The surface this nanobody covers is a helical face of LYR motif-containing protein 9 from Digenea, where aromatic and aliphatic side chains lie beside polar and charged ones. None of the binders here has been made or assayed, so every structure and every effect on binding is a prediction.

Target sequence, possibly a single domain: MSTPRTPLGLYLYLLRKVRQLPPDVQEHYRHHIRQQFNSHADEDDAGRIQQIIHKAVDDMNWLLKKVRIEFTKNLF

Starting nanobody: QVQLQESGGGLVQAGGSLRLSCAASGRTSSIYNMGWFRQAPGKEREFVATVVFVLDLIVYADFVKGRFTLSRDNAKNMVYLQMNSLKPEDTAVYYCGANVDFLPGPKADRYDYWGQGTQVTVSS

Here is the predicted structure of the unmutated complex.
Amino acid sequence: MSTPRTPLGLYLYLLRKVRQLPPDVQEHYRHHIRQQFNSHADEDDAGRIQQIIHKAVDDMNWLLKKVRIEFTKNLF
Amino acid sequence: QVQLQESGGGLVQAGGSLRLSCAASGRTSSIYNMGWFRQAPGKEREFVATVVFVLDLIVYADFVKGRFTLSRDNAKNMVYLQMNSLKPEDTAVYYCGANVDFLPGPKADRYDYWGQGTQVTVSS
């Protein structure tokens, strides 16, 4: 059960996932994750919060999948 | 604000080639990825290809199968789609889209800005 259900949970989830990106872009993504968390800090609609969480989790996992595929190609 | 302008569409025989261009202007430093979608009559916009700028990562839809090549010119804020071995099934309006959210995705609802579209027609 690693899927986050709260804004803080999402923040921590995304920071853990950033570790799977190439080292040279990790601080770039950490910076933007912090900014997104701060810019949505006042969101209190439970439905909207869950939509944001679901979308962010899906997008991060899609990105990591594509990075892994590209990394494999570059080994050859 | 970001503005996108497509060009390069047209009529071509099956097996032919076209090169689409998309020029971005405005607050282009806010763009995280740019890409191409297409829409045939009566169908939803379908993902074709995107480039994620910070990673220099290019992703293609499976149907492309090496027929299309996405490239960019950072100095000119231009993205190109070279389309080879065109089929009648590739007939559609091709749209350039730009995403300003740091997390890209393949779905059309992830893109914040769109061009007007350029028609590609492939005759048999």

Residues are numbered sequentially along each chain, not by an antibody scheme. Each trial mutates the incumbent, the best binder so far, in or around its binding loops CDR1, CDR2 and CDR3.

What happens when Leu55→Phe, Phe102→Lys and Pro106→Val are made together?

Computed binding goes down sharply, and the model cannot place the binder reliably. Leu55 in CDR2 had rested on target Pro22, Val25 and Leu63. In CDR3, Phe102 had met target Tyr29, His32, Ile33 and Gln36, and Pro106 target Trp62. With all these contacts altered at once, no single mutation can be blamed.

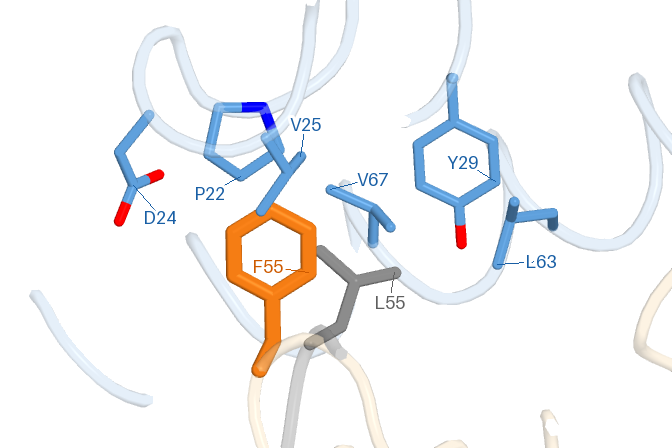
Leu55→Phe overlaid on the earlier pose near target Pro22, Val25 and Leu63, with the old side chain gray, the new one orange and target residues blue. Dashes in these pictures mark polar contacts in a single prediction; some don't hold up in repeat predictions, and the text doesn't count them.

How does Leu55→Tyr fare alone?

Predicted affinity decreases steeply, again without a dependable pose. The nonpolar patch of target Pro22, Val25 and Leu63 accommodates leucine but probably not a large ring with a hydroxyl.

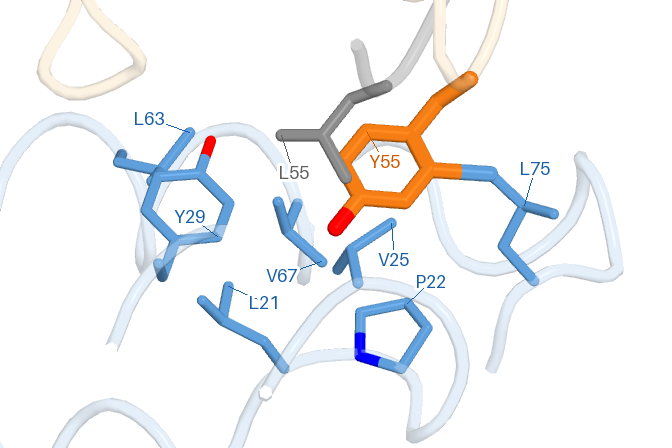
Leu55→Tyr near target Pro22, Val25, Tyr29 and Leu63.

What does Phe102→Tyr do?

It is predicted to be helpful, and this variant becomes the incumbent. The ring still lies against target His32, Ile33 and Gln36 but leaves Tyr29, while binder Leu103 loses target Ala56. A hydroxyl may suit these partly polar surroundings, though the contacts do not explain the gain.

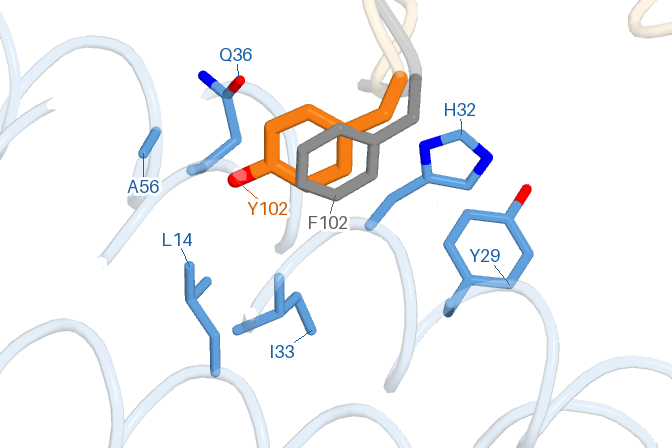
Phe102→Tyr near target Tyr29, His32, Ile33 and Gln36.

What comes of combining Phe53→Trp, Val54→Ile and Leu55→Pro?

Computed binding stays about level, so the incumbent remains. In CDR2, position 53 has no lasting target contact with either ring. Ile54 keeps target His28, adds Val25 and trades packing on Tyr29 for a backbone hydrogen bond. Pro55 keeps target Val25 and exchanges Pro22 and Leu63 for Val67. CDR3 gives up some packing, so gains and losses may cancel.

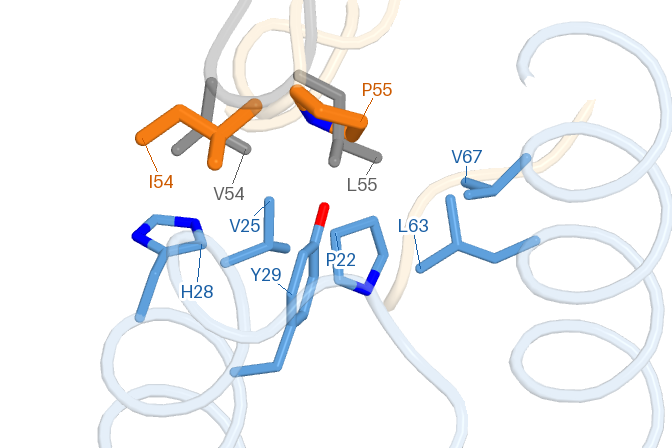
Leu55→Pro and Val54→Ile near target Val25, His28, Tyr29 and Val67.

And Leu55→Pro by itself?

Predicted affinity increases, and the mutation is carried forward. Pro55 again sits on target Val25 and Val67. Binder Val52 gains target Trp62, binder Leu57 gains target Val67, and the backbone of binder Val54 hydrogen-bonds to target Tyr29. Meanwhile, binder Tyr102 stops packing on target His32 and Gln36, and binder Pro104 leaves target Trp62. A compact, rigid proline probably seats CDR2 better, a benefit that its companions in the previous trial seem to offset.

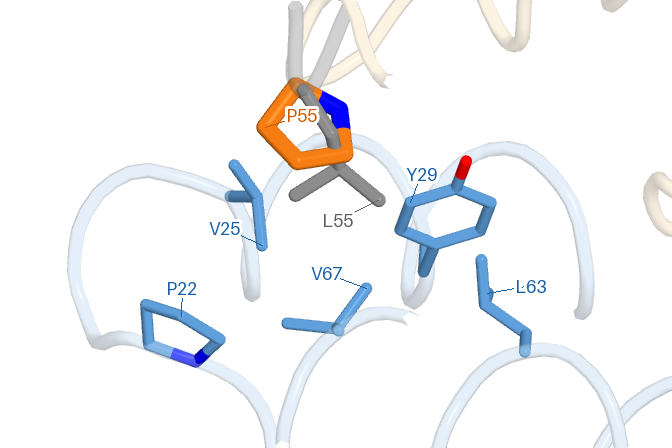
Leu55→Pro near target Pro22, Val25, Leu63 and Val67.

How does the incumbent respond to Phe53→Trp, Tyr102→Phe and Pro106→Thr?

Together they are predicted to be very harmful, and no trustworthy pose emerges. Phe53 had no stable contact, Tyr102 had a backbone hydrogen bond to target His32, and Pro106 lay on target Trp62. Losing the hydroxyl or the proline's rigidity could matter, but this trial cannot separate them.

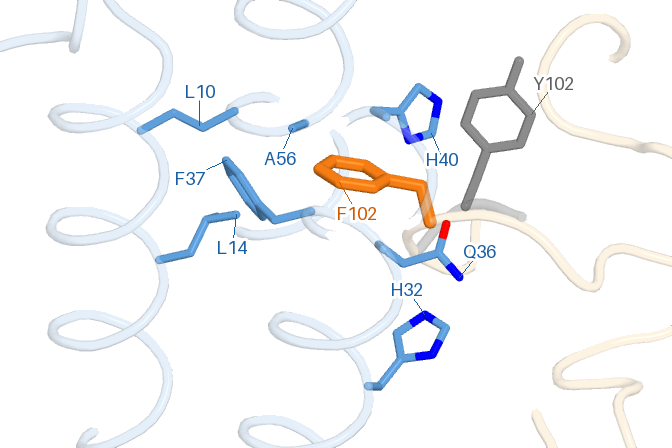
Tyr102→Phe near target His32, Gln36, Phe37 and His40.

What is the effect of Asp101→Gly?

Computed binding goes down. This CDR3 position loses its backbone hydrogen bond to target Gln36, and binder Leu103 loses one to target His32. New packing by binder Tyr102 and Pro104 does not compensate. Glycine has the same backbone groups, so its flexibility may be letting the loop shift.

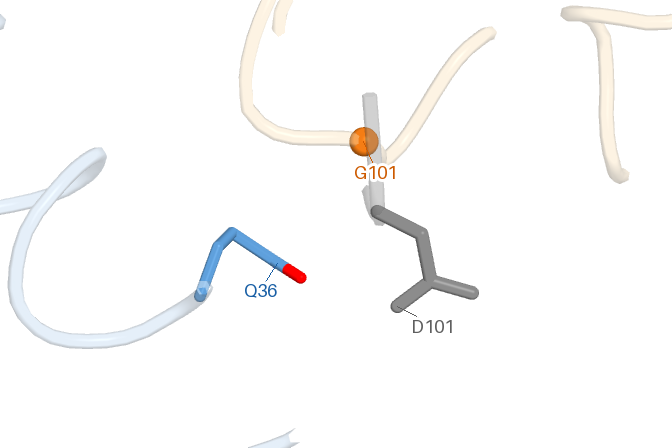
Asp101→Gly near target Gln36.

What about Leu103→Ile, Pro104→Ile and Pro106→Phe?

Predicted affinity decreases greatly, and the binder's position becomes uncertain. Leu103 had reached target Tyr29, His32, Ala56, Asp59 and Met60, while the prolines lay on target Tyr29 and Trp62. The replacements are all hydrophobic, which suggests that CDR3 also needs a particular shape.

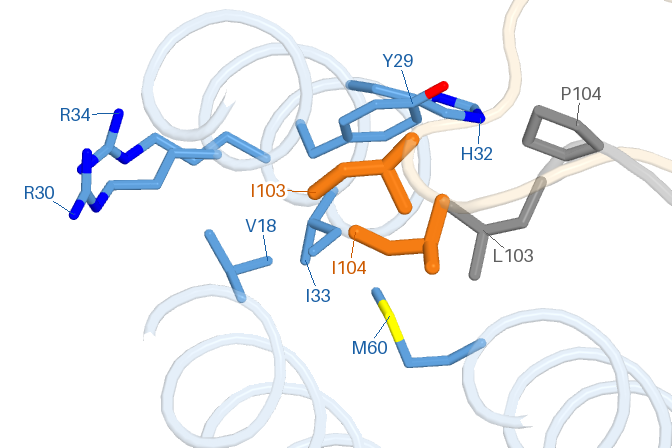
Leu103→Ile and Pro104→Ile overlaid on the earlier pose near target Tyr29, His32 and Met60.

Where do Met34→Ile, Leu57→Ile and Asp112→Asn lead?

Computed binding goes up, and all three enter the incumbent. Ile57 in CDR2 meets the same target residues as leucine did: Lys66, Val67 and Glu70. Positions 34 in CDR1 and 112 in CDR3 make no sustained target contact before or after. Binder Thr50 gains target Trp62, and binder Leu103 loses target Ala56. These small shifts neither explain the improvement nor single out a mutation.

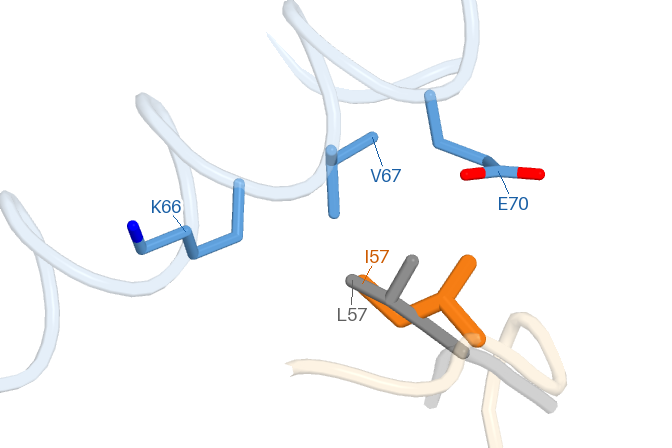
Leu57→Ile near target Lys66, Val67 and Glu70.

What follows from Arg110→His?

This mutation is predicted to be strongly harmful. Arg110 in CDR3 packed against target Lys55 and Asp59 and formed a salt bridge with Asp59. Histidine still touches the lysine but offers the aspartate only a hydrogen bond. The salt bridge apparently outweighs the cost of holding arginine near a positive lysine.

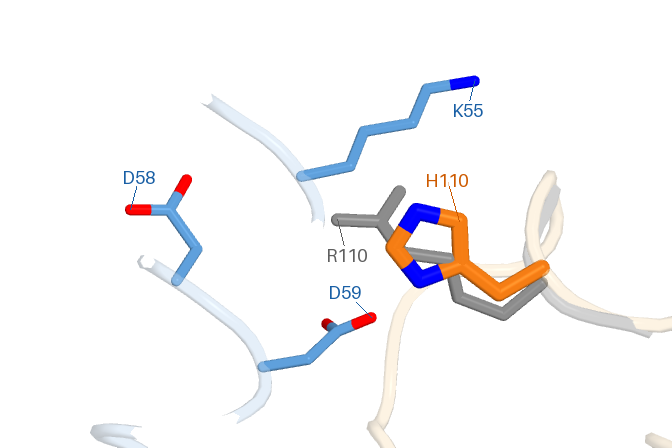
Arg110→His near target Lys55, Asp58 and Asp59.

How does Asp109→Glu compare?

Predicted affinity decreases. Asp109 in CDR3 had a salt bridge with target Lys55, whereas glutamate finds no steady partner, and binder Thr50 also leaves target Trp62. The charge is unchanged, so the extra methylene probably misplaces the carboxylate.

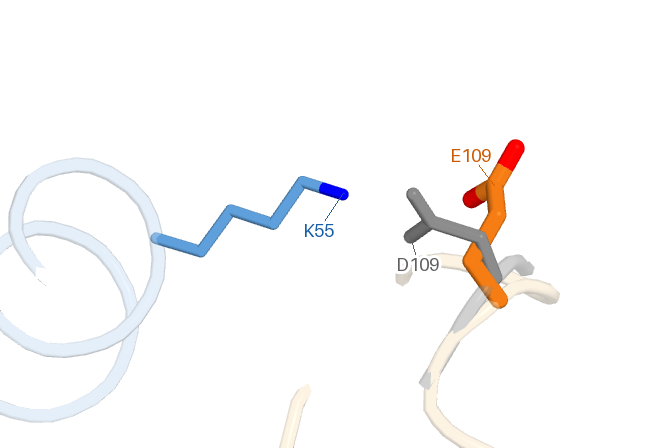
Asp109→Glu near target Lys55.

What do Tyr32→Asn, Thr50→Ser and Tyr102→Phe do as a set?

Computed binding goes down a long way. In CDR1, Asn32 replaces the ring's packing on target His28 and His32 with a hydrogen bond to the latter. Ser50 in CDR2 no longer reaches target Trp62. Phe102 keeps the backbone bond to target His32 and settles against Gln36, Phe37, His40 and Ile52. That new packing does not rescue the set, and the cause of the drop remains unresolved.

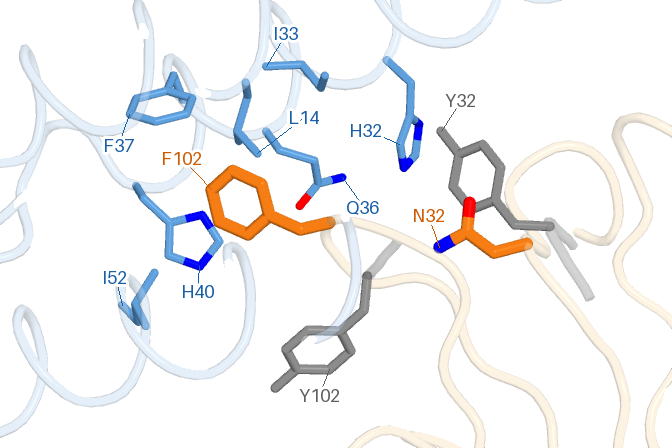
Tyr102→Phe and Tyr32→Asn near target His32, Gln36, Phe37 and His40.

What does the model make of Tyr102→Leu?

Predicted affinity decreases sharply. Leucine packs on target Ile33, Gln36 and Phe37, but the backbone bond to target His32 disappears. Binder Leu103 also leaves target His32, and binder Tyr32 leaves target His28. Tyrosine may hold the loop in an arrangement that leucine cannot.

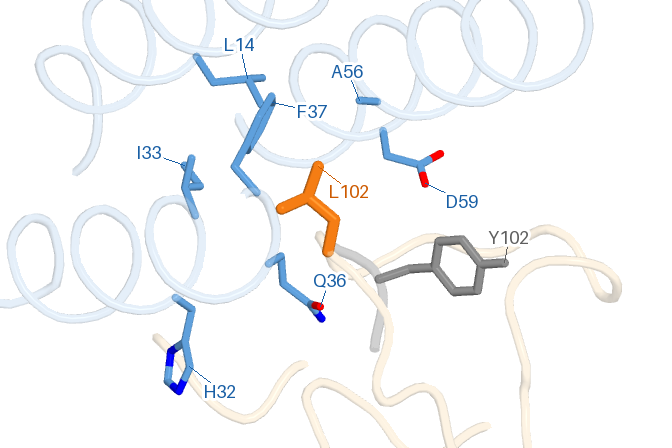
Tyr102→Leu near target His32, Ile33, Gln36 and Phe37.

What results from Ile57→Tyr, Leu103→Gln and Gly105→Arg?

The combination is predicted to be very harmful and yields no reliable complex. Ile57 had lain along target Lys66, Val67 and Glu70, Leu103 had contacts including target Tyr29 and Met60, and Gly105 in CDR3 only grazed target Trp62. Extra bulk at 57 or 105, or polarity at 103, could each be responsible.

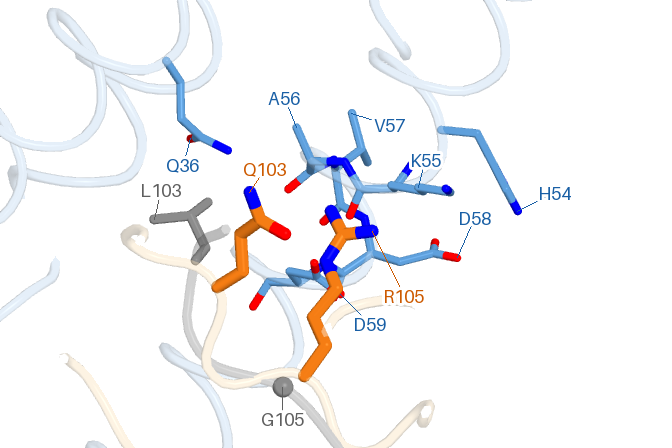
Leu103→Gln and Gly105→Arg overlaid on the earlier pose near target Lys55, Ala56 and Asp59.

How do Val52→Ile, Val54→Asp and Pro104→Asp turn out?

Computed binding goes down steeply, with no convincing pose. Val52 had touched target Trp62, Val54 target Val25, His28 and Tyr29, and Pro104 that same tyrosine. Burying carboxylates on this largely nonpolar patch is likely costly, although no mutation is isolated here.

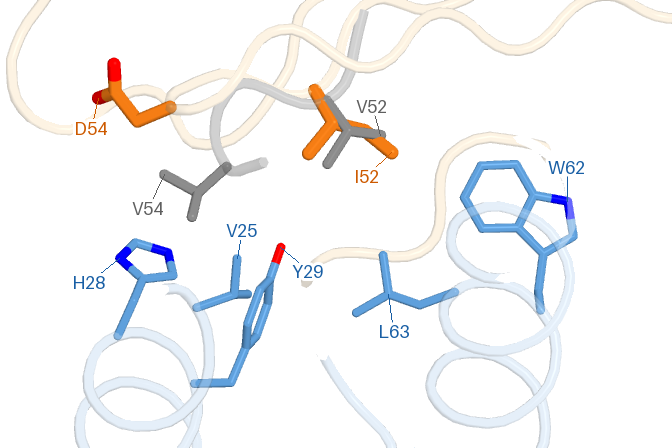
Val54→Asp and Val52→Ile overlaid on the earlier pose near target Val25, Tyr29 and Trp62.

What does Asp109→Tyr bring?

A large decrease in predicted affinity. Tyrosine packs against target Lys55 but cannot form the salt bridge. Binder Arg110 gains a hydrogen bond to that lysine's backbone and escapes its like charge, which is not enough. Taken with the glutamate result, this suggests a need for a short acidic side chain.

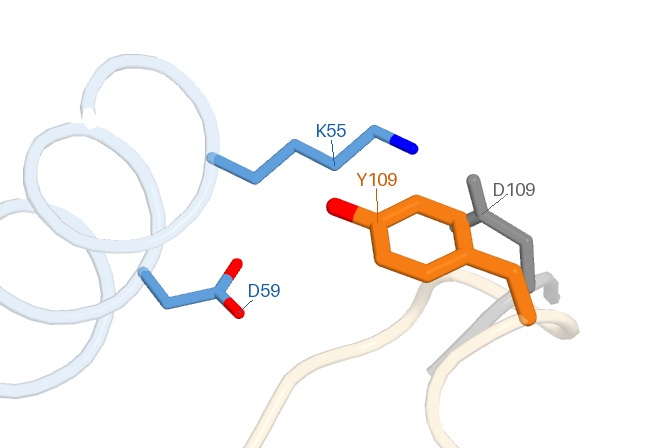
Asp109→Tyr near target Lys55 and Asp59.

And if the mutation is Tyr102→Val?

Computed binding goes down heavily. Valine touches target Tyr29, His32, Ile33 and Gln36, yet the backbone bond to His32 is lost, along with binder Leu103's packing on that histidine. As with leucine, nonpolar contact seems a poor substitute for the arrangement tyrosine supports.

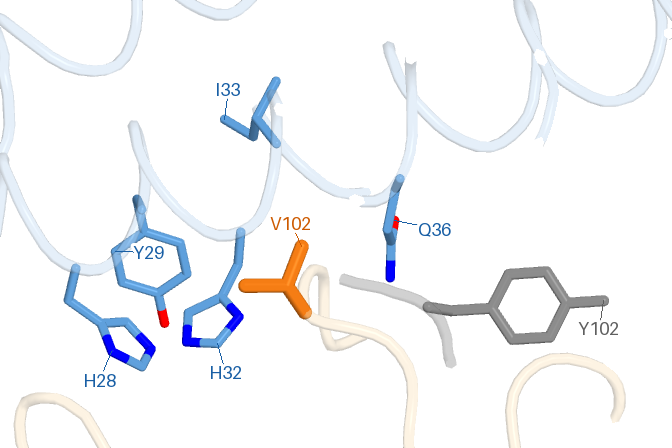
Tyr102→Val, with the old binder overlaid on the new pose, near target Tyr29, His32, Ile33 and Gln36.

How does Tyr102→Gln perform?

It is predicted to be harmful, though less so than leucine or valine. Glutamine loses the backbone bond and merely brushes target His32 and Lys55. Its smaller penalty hints that a long side chain with a polar tip imitates part of tyrosine's role.

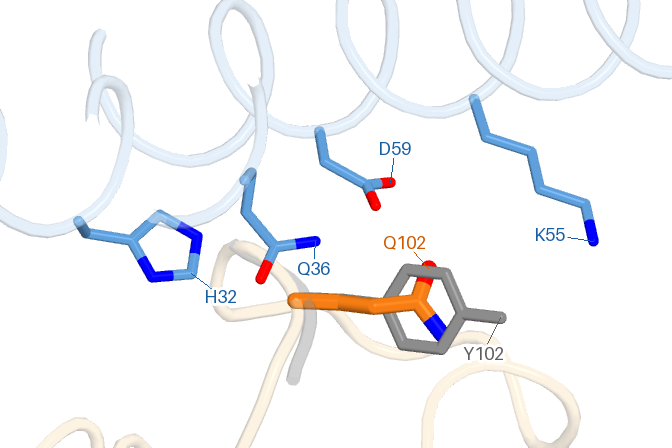
Tyr102→Gln near target His32, Gln36 and Lys55.

What happens with Pro104→Lys?

Predicted affinity decreases greatly, and the model settles on no clear pose. Proline had rested on target Tyr29. A flexible, charged lysine probably sacrifices both that fit and the constraint on the CDR3 backbone.

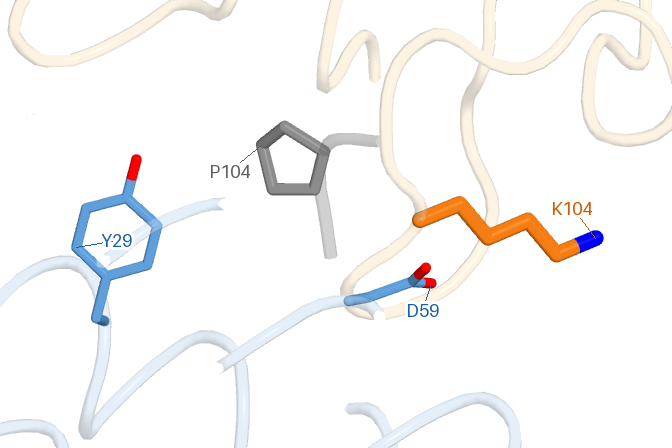
Pro104→Lys near target Tyr29 and Asp59.

The best design overall carries Met34→Ile, Leu55→Pro, Leu57→Ile, Phe102→Tyr and Asp112→Asn. Its computed binding is far better than the starting nanobody's, and its interface is modelled with confidence.

Final sequence: QVQLQESGGGLVQAGGSLRLSCAASGRTSSIYNIGWFRQAPGKEREFVATVVFVPDIIVYADFVKGRFTLSRDNAKNMVYLQMNSLKPEDTAVYYCGANVDYLPGPKADRYNYWGQGTQVTVSS

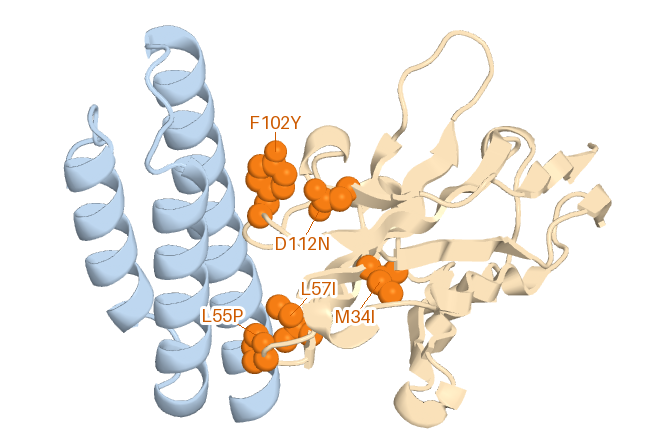
The final complex, with the target pale blue, the binder pale orange and side chains that differ from the start as orange spheres.

For this target, the predictions favor compact, mostly nonpolar side chains in CDR2. Binder Val54 and Pro55 cover target Val25, His28, Tyr29 and Val67, binder Ile57 lies along target Lys66, Val67 and Glu70, and binder Thr50, Val52 and Val59 gather at target Trp62. In CDR1, binder Tyr32 rests on target His28 and His32.

In CDR3, they favor keeping Asp101, Tyr102 with its backbone bond to target His32, Leu103 against target Tyr29 and Met60, and prolines at 104 and 106 on target Tyr29 and Trp62. They also favor matched charges, with binder Lys107, Asp109 and Arg110 pairing with target Asp58, Lys55 and Asp59 respectively. The support is firmest at binder positions 55, 101, 102, 104, 109 and 110, which were mutated singly.

The predictions argue against a bulky aromatic at binder position 55, glycine at 101, aliphatic side chains at 102, lysine at 104, and replacements that break the salt bridges at 109 or 110, even one that keeps the charge.